Mutating a minibinder against a DNA gyrase inhibitor from Oscillospiraceae

Target sequence: MKFYIQIKEITVPTCEVIYMRRTGAYGNKNRELMDNFKKWLRANHLYNSKTTIWAIPLDALYSTESSMCRYDVCAAKPKDHVYSSSEIQTREIQGGKYIVFLIPHTAESVMAAWQKCFEGTIQRKCILDTSRPVMECYRKELVDKHYCELYVPIL

Starting binder, 69 residues: NSSRSARRRRALYRFAGLSIGVLIKLIILTIEQIEERIENGDYDPRKIDALIDQVEDLIEALRRKIRKQ

The predicted pose of the binder on its target:
């Protein structure tokens, strides 16, 4: 139950994002995708103390049909639009209500949060929203303090 | 129908990483929320329908997890 340091309910506006997507089995190549995305953000001066990166597994984490698992790494779309890359696409992250779990930035804590977040959400008398994905959130200012967040969409 | 199939696919993705024990616990907790709302007179039909759909989705995820044993 106490896999998290802090829990809160927030409402987030719909946000336009830039993203990189990988399709395939979840695993080490998704970490490479995140590293490549961060490298691209740095090269384009889009990676600073206020940057937030969302990691969104869009399909089952343990699916035996691995070739179809989509995984997005996303950041807020820059207003100036001065970039060009075949690797970067644009979409919206749908806003709404979330339960947010603050957790240590470790593989073990992220794994535990995925296992326990639905129980924690239901115990607060919240109703899961199945139309939006669960998201990992990496705010640079929190990551520098060794924290990250898990966003669970609710009705 | 196609609406139920889409919901079922989303449930498979959402709950696929959970153990059998965790899935059973979530089913129990969801049913307890339905009971509590009924006892408290909170009959908002959209909330009750969403909770019932959630029980159905969790049961399907459980069935699939058992079949993969």
């Amino acid at each position: 139950m106490k896999f998290y340091i802090q829990i809160k309910e927030i409402t987030v506006p719909t946000c336009e994002v830039i993203y990189m997507r990988r399709t395939g089995a979840y695993g080490n190549k998704n970490r490479e995708l995140m590293d490549n995305f961060k490298k691209w953000l740095r090269a384009n001066h889009l990676y600073n103390s206020k940057t937030t990166i969302w990691a969104i597994p869009l399909d089952a984490l343990y699916s035996t049909e691995s070739s179809m698992c989509r995984y997005d790494v996303c950041a807020a779309k820059p207003k100036d639009h001065v970039y060009s890359s075949s690797e970067i696409q644009t979409r919206e992250i749908q806003g709404g209500k979330y339960i947010v779990f603050l957790i240590p930035h470790t593989a073990e804590s992220v794994m535990a949060a995925w296992q326990k977040c639905f129980e924690g959400t239901i115990q607060r008398k919240c109703i899961l929203d199945t139309s939006r994905p669960v998201m990992e959130c990496y705010r640079k200012e929190l990551v520098d303090k060794h924290y990250c967040e898990l966003y669970v969409p609710i009705l | 129908n196609s609406s139920r199939s889409a919901r079922r696919r989303r449930a498979l993705y959402r709950f696929a990483g959970l153990s059998i024990g965790v899935l059973i616990k979530l089913i129990i907790l969801t049913i307890e929320q339905i009971e509590e709302r009924i006892e408290n007179g909170d009959y908002d039909p959209r909330k009750i329908d969403a909770l019932i759909d959630q029980v159905e989705d969790l049961i399907e995820a459980l069935r699939r997890k058992i079949r993969k044993q």

The site combines a target helix bearing Gln115, Phe118 and Glu119 with loops around Ala60 and from Lys125 to Arg132. All three binder helices touch it, and every mutation is in the binder. The structures and binding effects here are computed and would need confirming by experiment.

Step 1. R37P and Q54S alter helix 2's Arg37, hydrogen-bonded to the target's Lys125 backbone, and helix 3's Gln54, resting on target Leu128. Swapping them in is predicted to leave a weaker binder, so the starting sequence remains the working design. Pro37 has no lasting contact and Ser54 only grazes the target. Lost reach or proline's strain on the helix could be responsible.

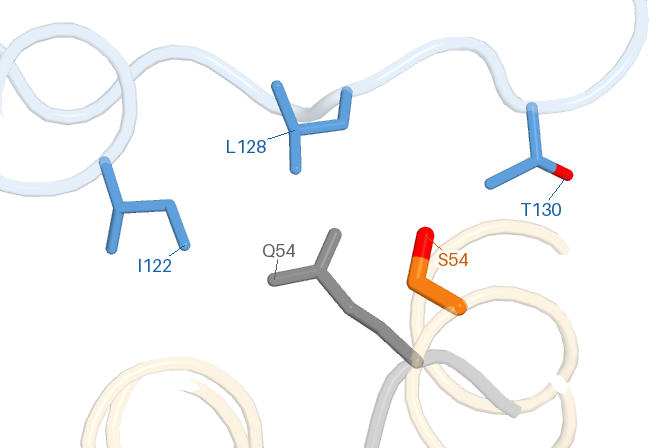
Q54S near target Ile122, Leu128 and Thr130, with the old side chain gray, the new one orange and target residues blue. Only one of the repeated predictions is pictured each time, with dashes for its possible hydrogen bonds; the description keeps to bonds found in a majority of the models.

Step 2. R14V and Q33S replace helix 1's Arg14, which lies on target Phe118 and Thr130 and bonds to the Asp129 and Arg132 backbone, and helix 2's Gln33, against target Lys125. The modelled complex forms about as readily, and neither is kept. Val14 retains only Phe118 and Ser33 loses contact, but binder Ala11 and Phe15 now meet Thr130, perhaps compensating.

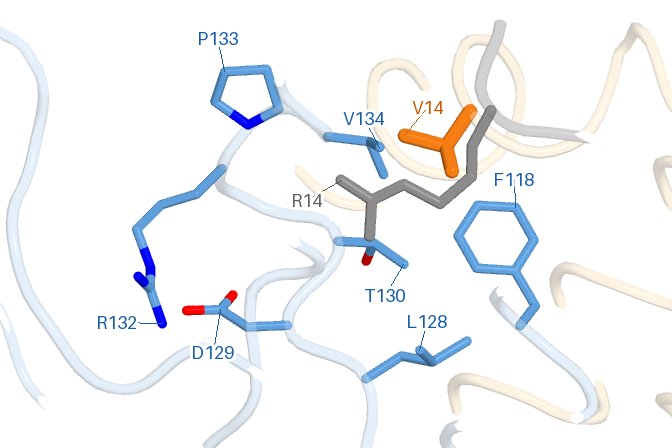
R14V among target Phe118, Asp129, Thr130 and Arg132.

Step 3. L26Y and L29M change helix 2 leucines touching target Phe118 and Glu119, and Gln123, respectively. In helix 3, K47E changes a lysine on target Ile127, and D57N an aspartate without steady contact. Compared with the working design, the set is predicted to reduce affinity sharply and is dropped. No reliable binding arrangement emerges, so contacts cannot identify the cause.

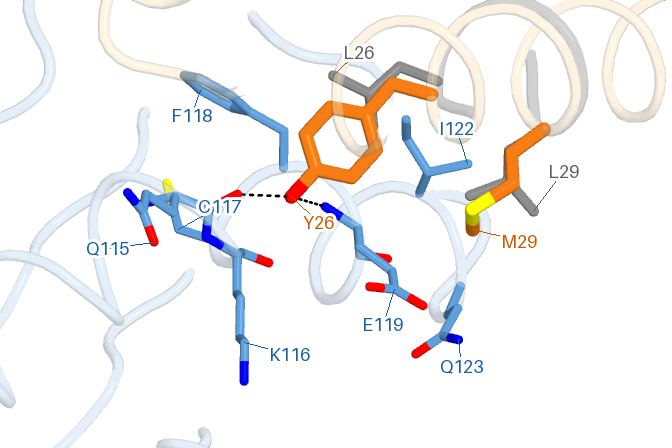
L26Y and L29M beside target Phe118, Glu119, Ile122 and Gln123.

Step 4. G17V adds a side chain to the binder's first loop, where the Gly17 backbone hydrogen-bonds to target Gln115. The computed interface becomes weaker, and glycine stays. The bond survives, so contacts do not explain the loss; the turn may need a backbone shape that branched valine adopts poorly.

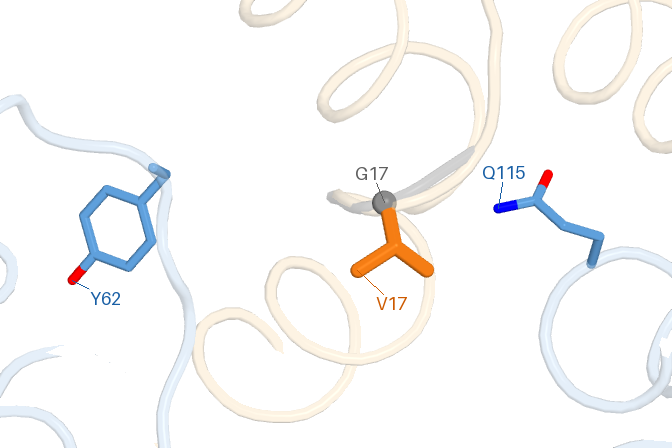
G17V near target Tyr62 and Gln115.

Step 5. L12R, R14L, A16E and A50P replace noncontacting Leu12, Arg14 on target Phe118 and Thr130, and two alanines: loop Ala16, skimming target Ala60 and Tyr62, and helix 3's Ala50, skimming target Ile127 and Leu155. The swap should give an equally good binder by prediction, and is not retained. Leu14 covers Phe118, Thr130 and Val134 and Pro50 meets Leu155, while binder Arg37 and Lys47 lose their contacts. Gains and losses may cancel.

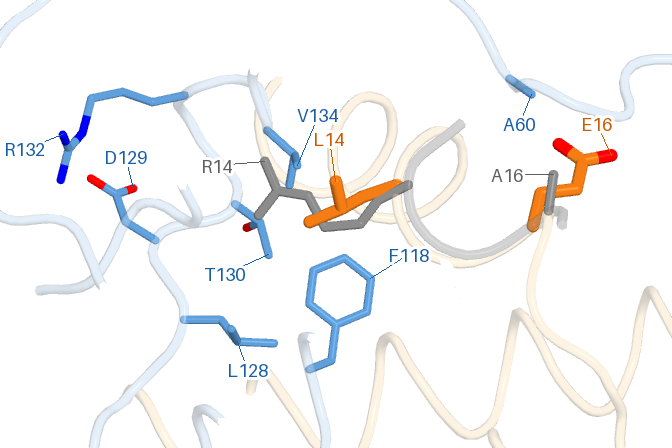
R14L and A16E with target Ala60, Phe118, Thr130 and Val134.

Step 6. R14M and A16S revisit the arginine on target Phe118 and the alanine near target Ala60. V22K changes a helix 2 valine grazing target Gln115, and L62A a noncontacting helix 3 leucine. The complex is predicted to form far more readily, and this becomes the working design. Met14 lies against target Phe118, Thr130, Val134 and Pro153, a largely nonpolar patch that plausibly suits its flexible chain. Ser16 meets target Ala60 and Tyr62 and bonds to the Leu61 backbone, while Lys22 rests on Gln115. No single mutation can be credited.

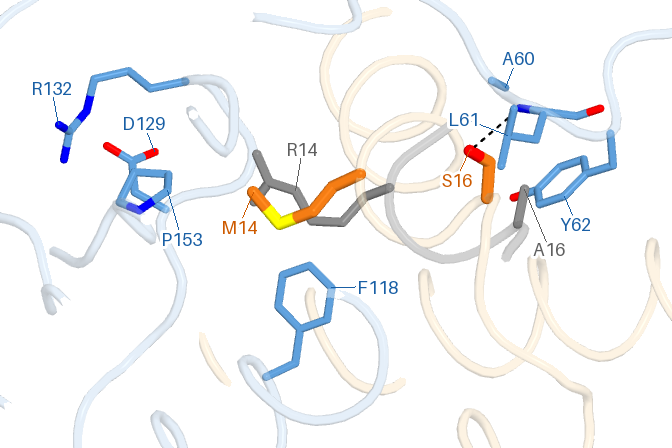
R14M and A16S with target Ala60, Leu61, Tyr62, Phe118 and Pro153.

Step 7. Y13K replaces helix 1's Tyr13, which now lies along target Pro57 to Ala60 and hydrogen-bonds to that loop's backbone. It is predicted to enhance affinity and joins the working design. Lys13 keeps a bond to the Leu58 backbone and contact with Asp59 and Ala60. Attraction to acidic Asp59 may outweigh repulsion from nearby target Arg70.

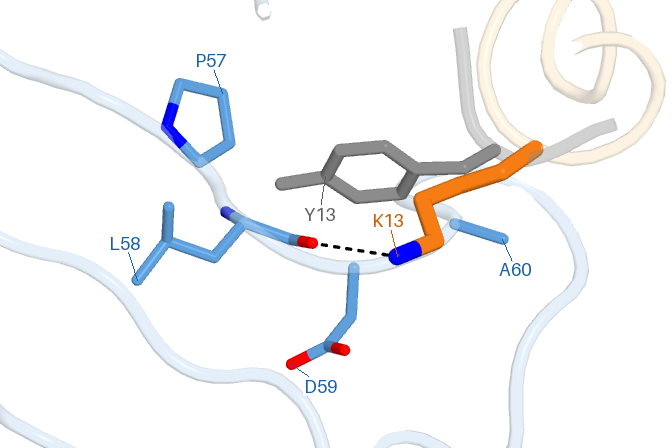
Y13K beside target Pro57, Leu58, Asp59 and Ala60.

Step 8. F15S removes helix 1's ring from target Phe118 and Leu128, and L29V shortens a leucine on target Glu119 and Gln123. Under this pair the modelled interface becomes much weaker, and both are discarded. The binder shifts, leaving Ser15 without a partner and Val29 on target Ile122 and Lys125. Lost hydrophobic burial at position 15 is a likely contributor.

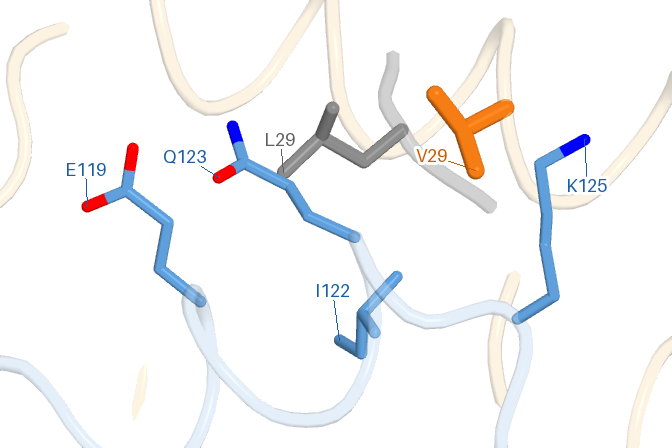
L29V near target Glu119, Ile122, Gln123 and Lys125.

Step 9. R10D changes helix 1's Arg10, now on target Ser131. In helix 2, G21L fills a noncontacting position, Q33H replaces a glutamine touching target Lys125 and bonded to the Cys126 backbone, and E36D shortens Lys125's salt-bridge partner. The result is a predicted binder of equal strength, and none is kept. Asp10 meets target Thr130 and Asp36 loses the bridge, possibly offset by His33 bonding to the Lys125 backbone.

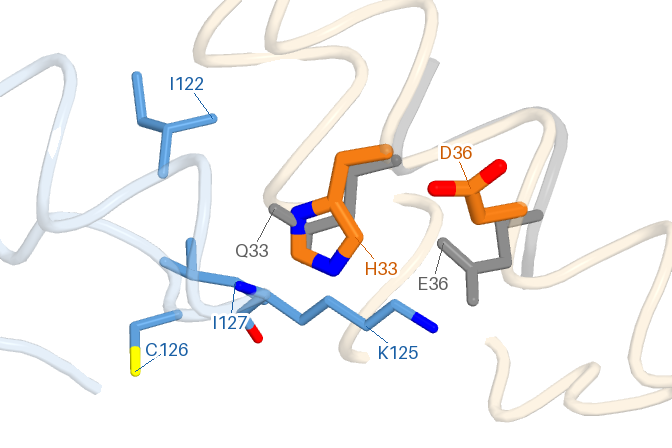
Q33H and E36D by target Lys125 and Cys126.

Step 10. R10D alone reverses the charge beside target Ser131. The computed complex forms about as readily, and Arg10 stays. Asp10 rests on target Thr130 instead, suggesting that charge matters little here.

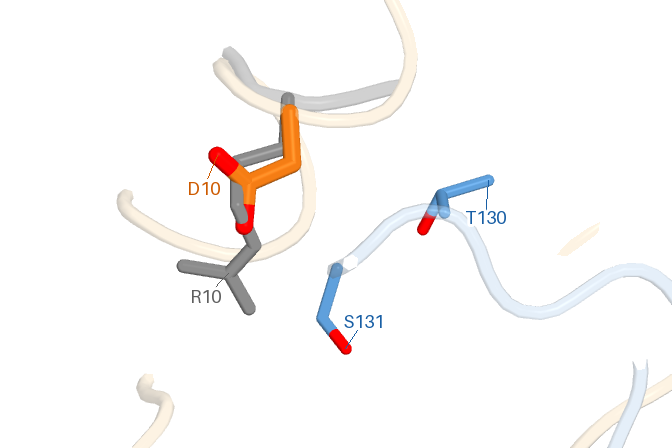
R10D with target Thr130 and Ser131.

Step 11. K13W, F15Q, K22Q and L51W replace Lys13 on target Asp59 and Ala60, Phe15 on target Phe118 and Leu128, Lys22 on target Gln115, and helix 3's Leu51 on target Ile127. Together they are predicted to reduce affinity greatly and are dropped. The binder repositions: Trp13 takes Phe118, binder Met14 leaves it, and Gln15 makes only glancing contacts. New contacts from Gln22 and Trp51 apparently cannot make up for the disrupted hydrophobic center.

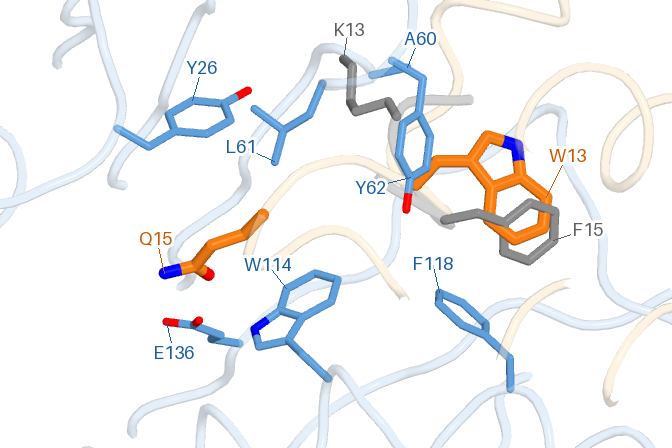
K13W and F15Q near target Ala60, Leu61, Trp114 and Phe118, with the old binder laid onto the new pose.

Step 12. K22T shortens the lysine lying against target Gln115. The predicted interface becomes neither stronger nor weaker, and Lys22 stays. Thr22 hardly reaches Gln115, so that contact probably adds little.

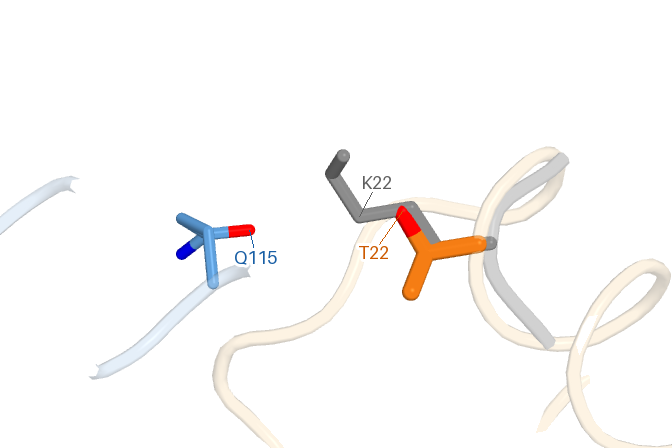
K22T beside target Gln115.

Step 13. F15A, L18I, R37L and Q54N alter Phe15 on target Phe118 and Leu128, loop Leu18 on target Gln115 and Phe118, Arg37 at the target's Lys125 backbone, and Gln54 on Leu128. Swapping them in leaves a weaker predicted binder, which is set aside. The binder shifts, Ala15 and Leu37 lose contact, and Ile18 keeps only Phe118, although Asn54 bonds to target Thr130 and the Leu128 backbone. Every replacement of Phe15 has accompanied a shift, suggesting an anchoring role.

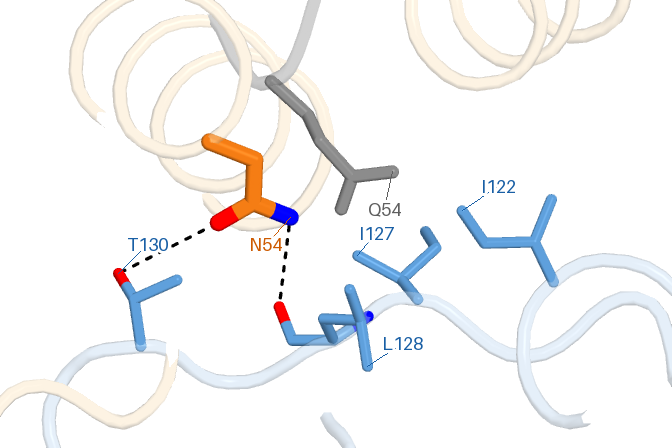
Q54N with target Ile127, Leu128 and Thr130.

Step 14. R10D and E36D change the arginine on target Ser131 and the glutamate paired with target Lys125. The modelled complex forms about as readily, and the working design is unchanged. Asp10 only brushes the target, while Asp36 holds the salt bridge this time, so the shorter acid appears able to reach.

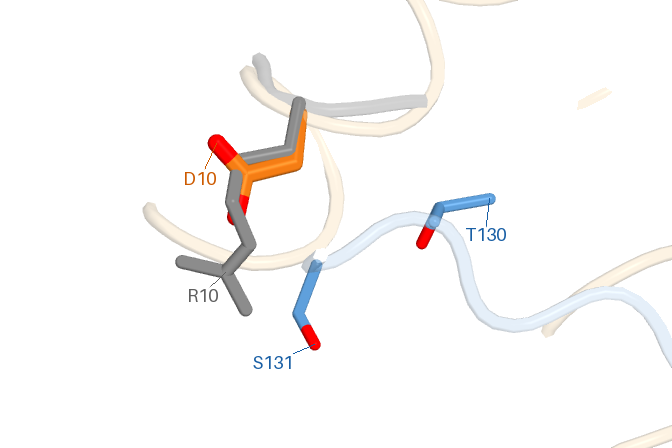
R10D near target Thr130 and Ser131.

Step 15. I48L and Q54N, both in helix 3, change a noncontacting isoleucine and the glutamine on target Leu128. Compared with the working design, they are predicted to enhance affinity, and both are carried forward. Leu48 stays off the target, while Asn54 hydrogen-bonds to the Leu128 backbone. The shorter amide may fit that loop well, though the same bond did not rescue step 13 and Leu48 could contribute indirectly.

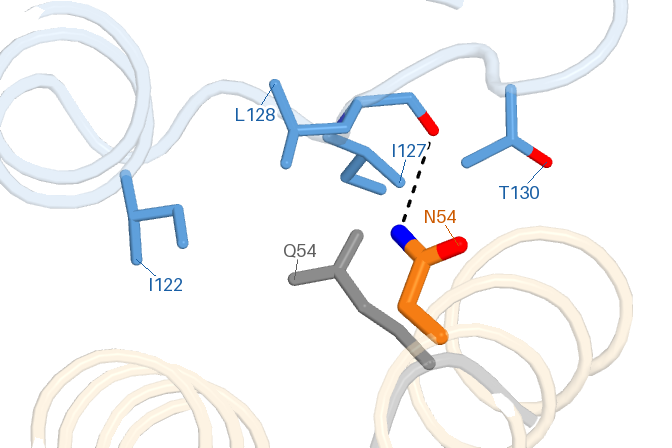
Q54N beside target Ile122, Ile127, Leu128 and Thr130.

Step 16. G17V, A50M, K65F and K68W replace the glycine bonded to target Gln115, the alanine skimming target Ile127 and Leu155, and two helix 3 lysines contacting target Tyr62. The computed interface becomes weaker, and the set is dropped. Val17 adds target Trp114 and Met50 spans Ile127, Asp129 and Leu155, but Phe65 scarcely meets Tyr62 and Trp68 rests on it without the former backbone bond. Valine may again strain the turn, as proposed in step 4.

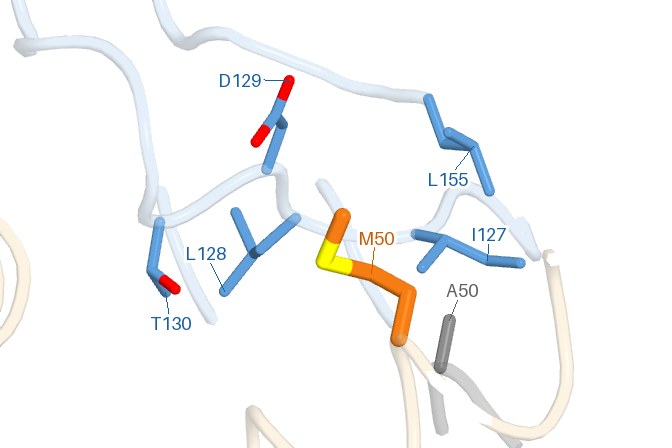
A50M with target Ile127, Asp129 and Leu155.

Step 17. I59T makes a helix 3 position with no steady target contact more polar. It is predicted to leave an equally good binder and is not kept. Thr59 also stays clear of the target, consistent with little effect.

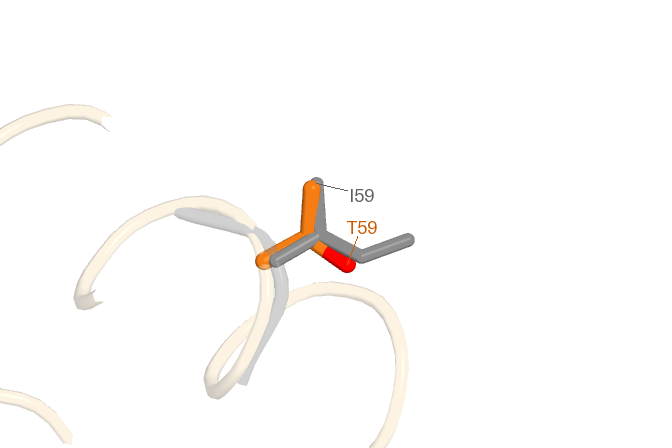
I59T, with no target residue close enough to be drawn.

The best design comes from step 15 and carries Y13K, R14M, A16S, V22K, I48L, Q54N and L62A. Its interface is modelled with confidence, and its predicted binding is far better than at the start.

Final sequence: NSSRSARRRRALKMFSGLSIGKLIKLIILTIEQIEERIENGDYDPRKLDALIDNVEDLIEAARRKIRKQ

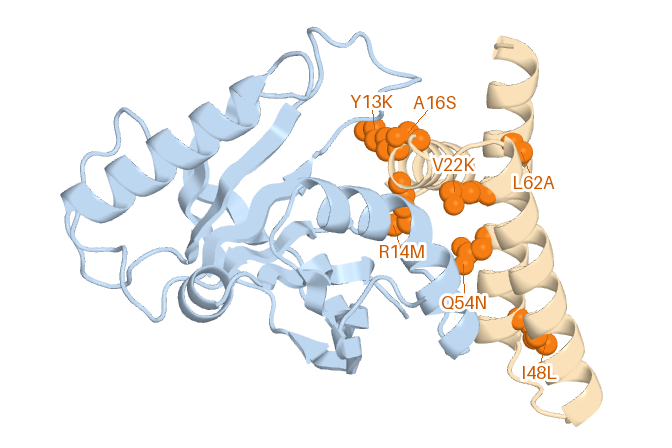
The final complex, with the target pale blue, the binder pale orange and side chains that differ from the start as orange spheres.

The predictions favor a hydrophobic center on target Phe118, built from binder Met14, Phe15, Leu18 and Leu26, with Phe15 also covering target Leu128. Around it they favor lysine at 13, which ends up salt-bridged to target Asp59, small serine at 16 against target Ala60, and glycine at 17 by target Gln115. Along the target's Lys125 to Leu128 loop, the favored design offers backbone hydrogen bonds from Gln33, Arg37 and Asn54, an acid at 36, and Lys47 and Leu51 against target Ile127. Binder positions 10, 22 and 59 appear tolerant of the substitutions tried.

The predictions argue against valine at 17 and, less directly, against small or polar residues at 15 or the loss of Arg37, which were tested only alongside other mutations. Extra contacts alone do not ensure better predicted binding, particularly when the binder shifts from its seat on target Phe118.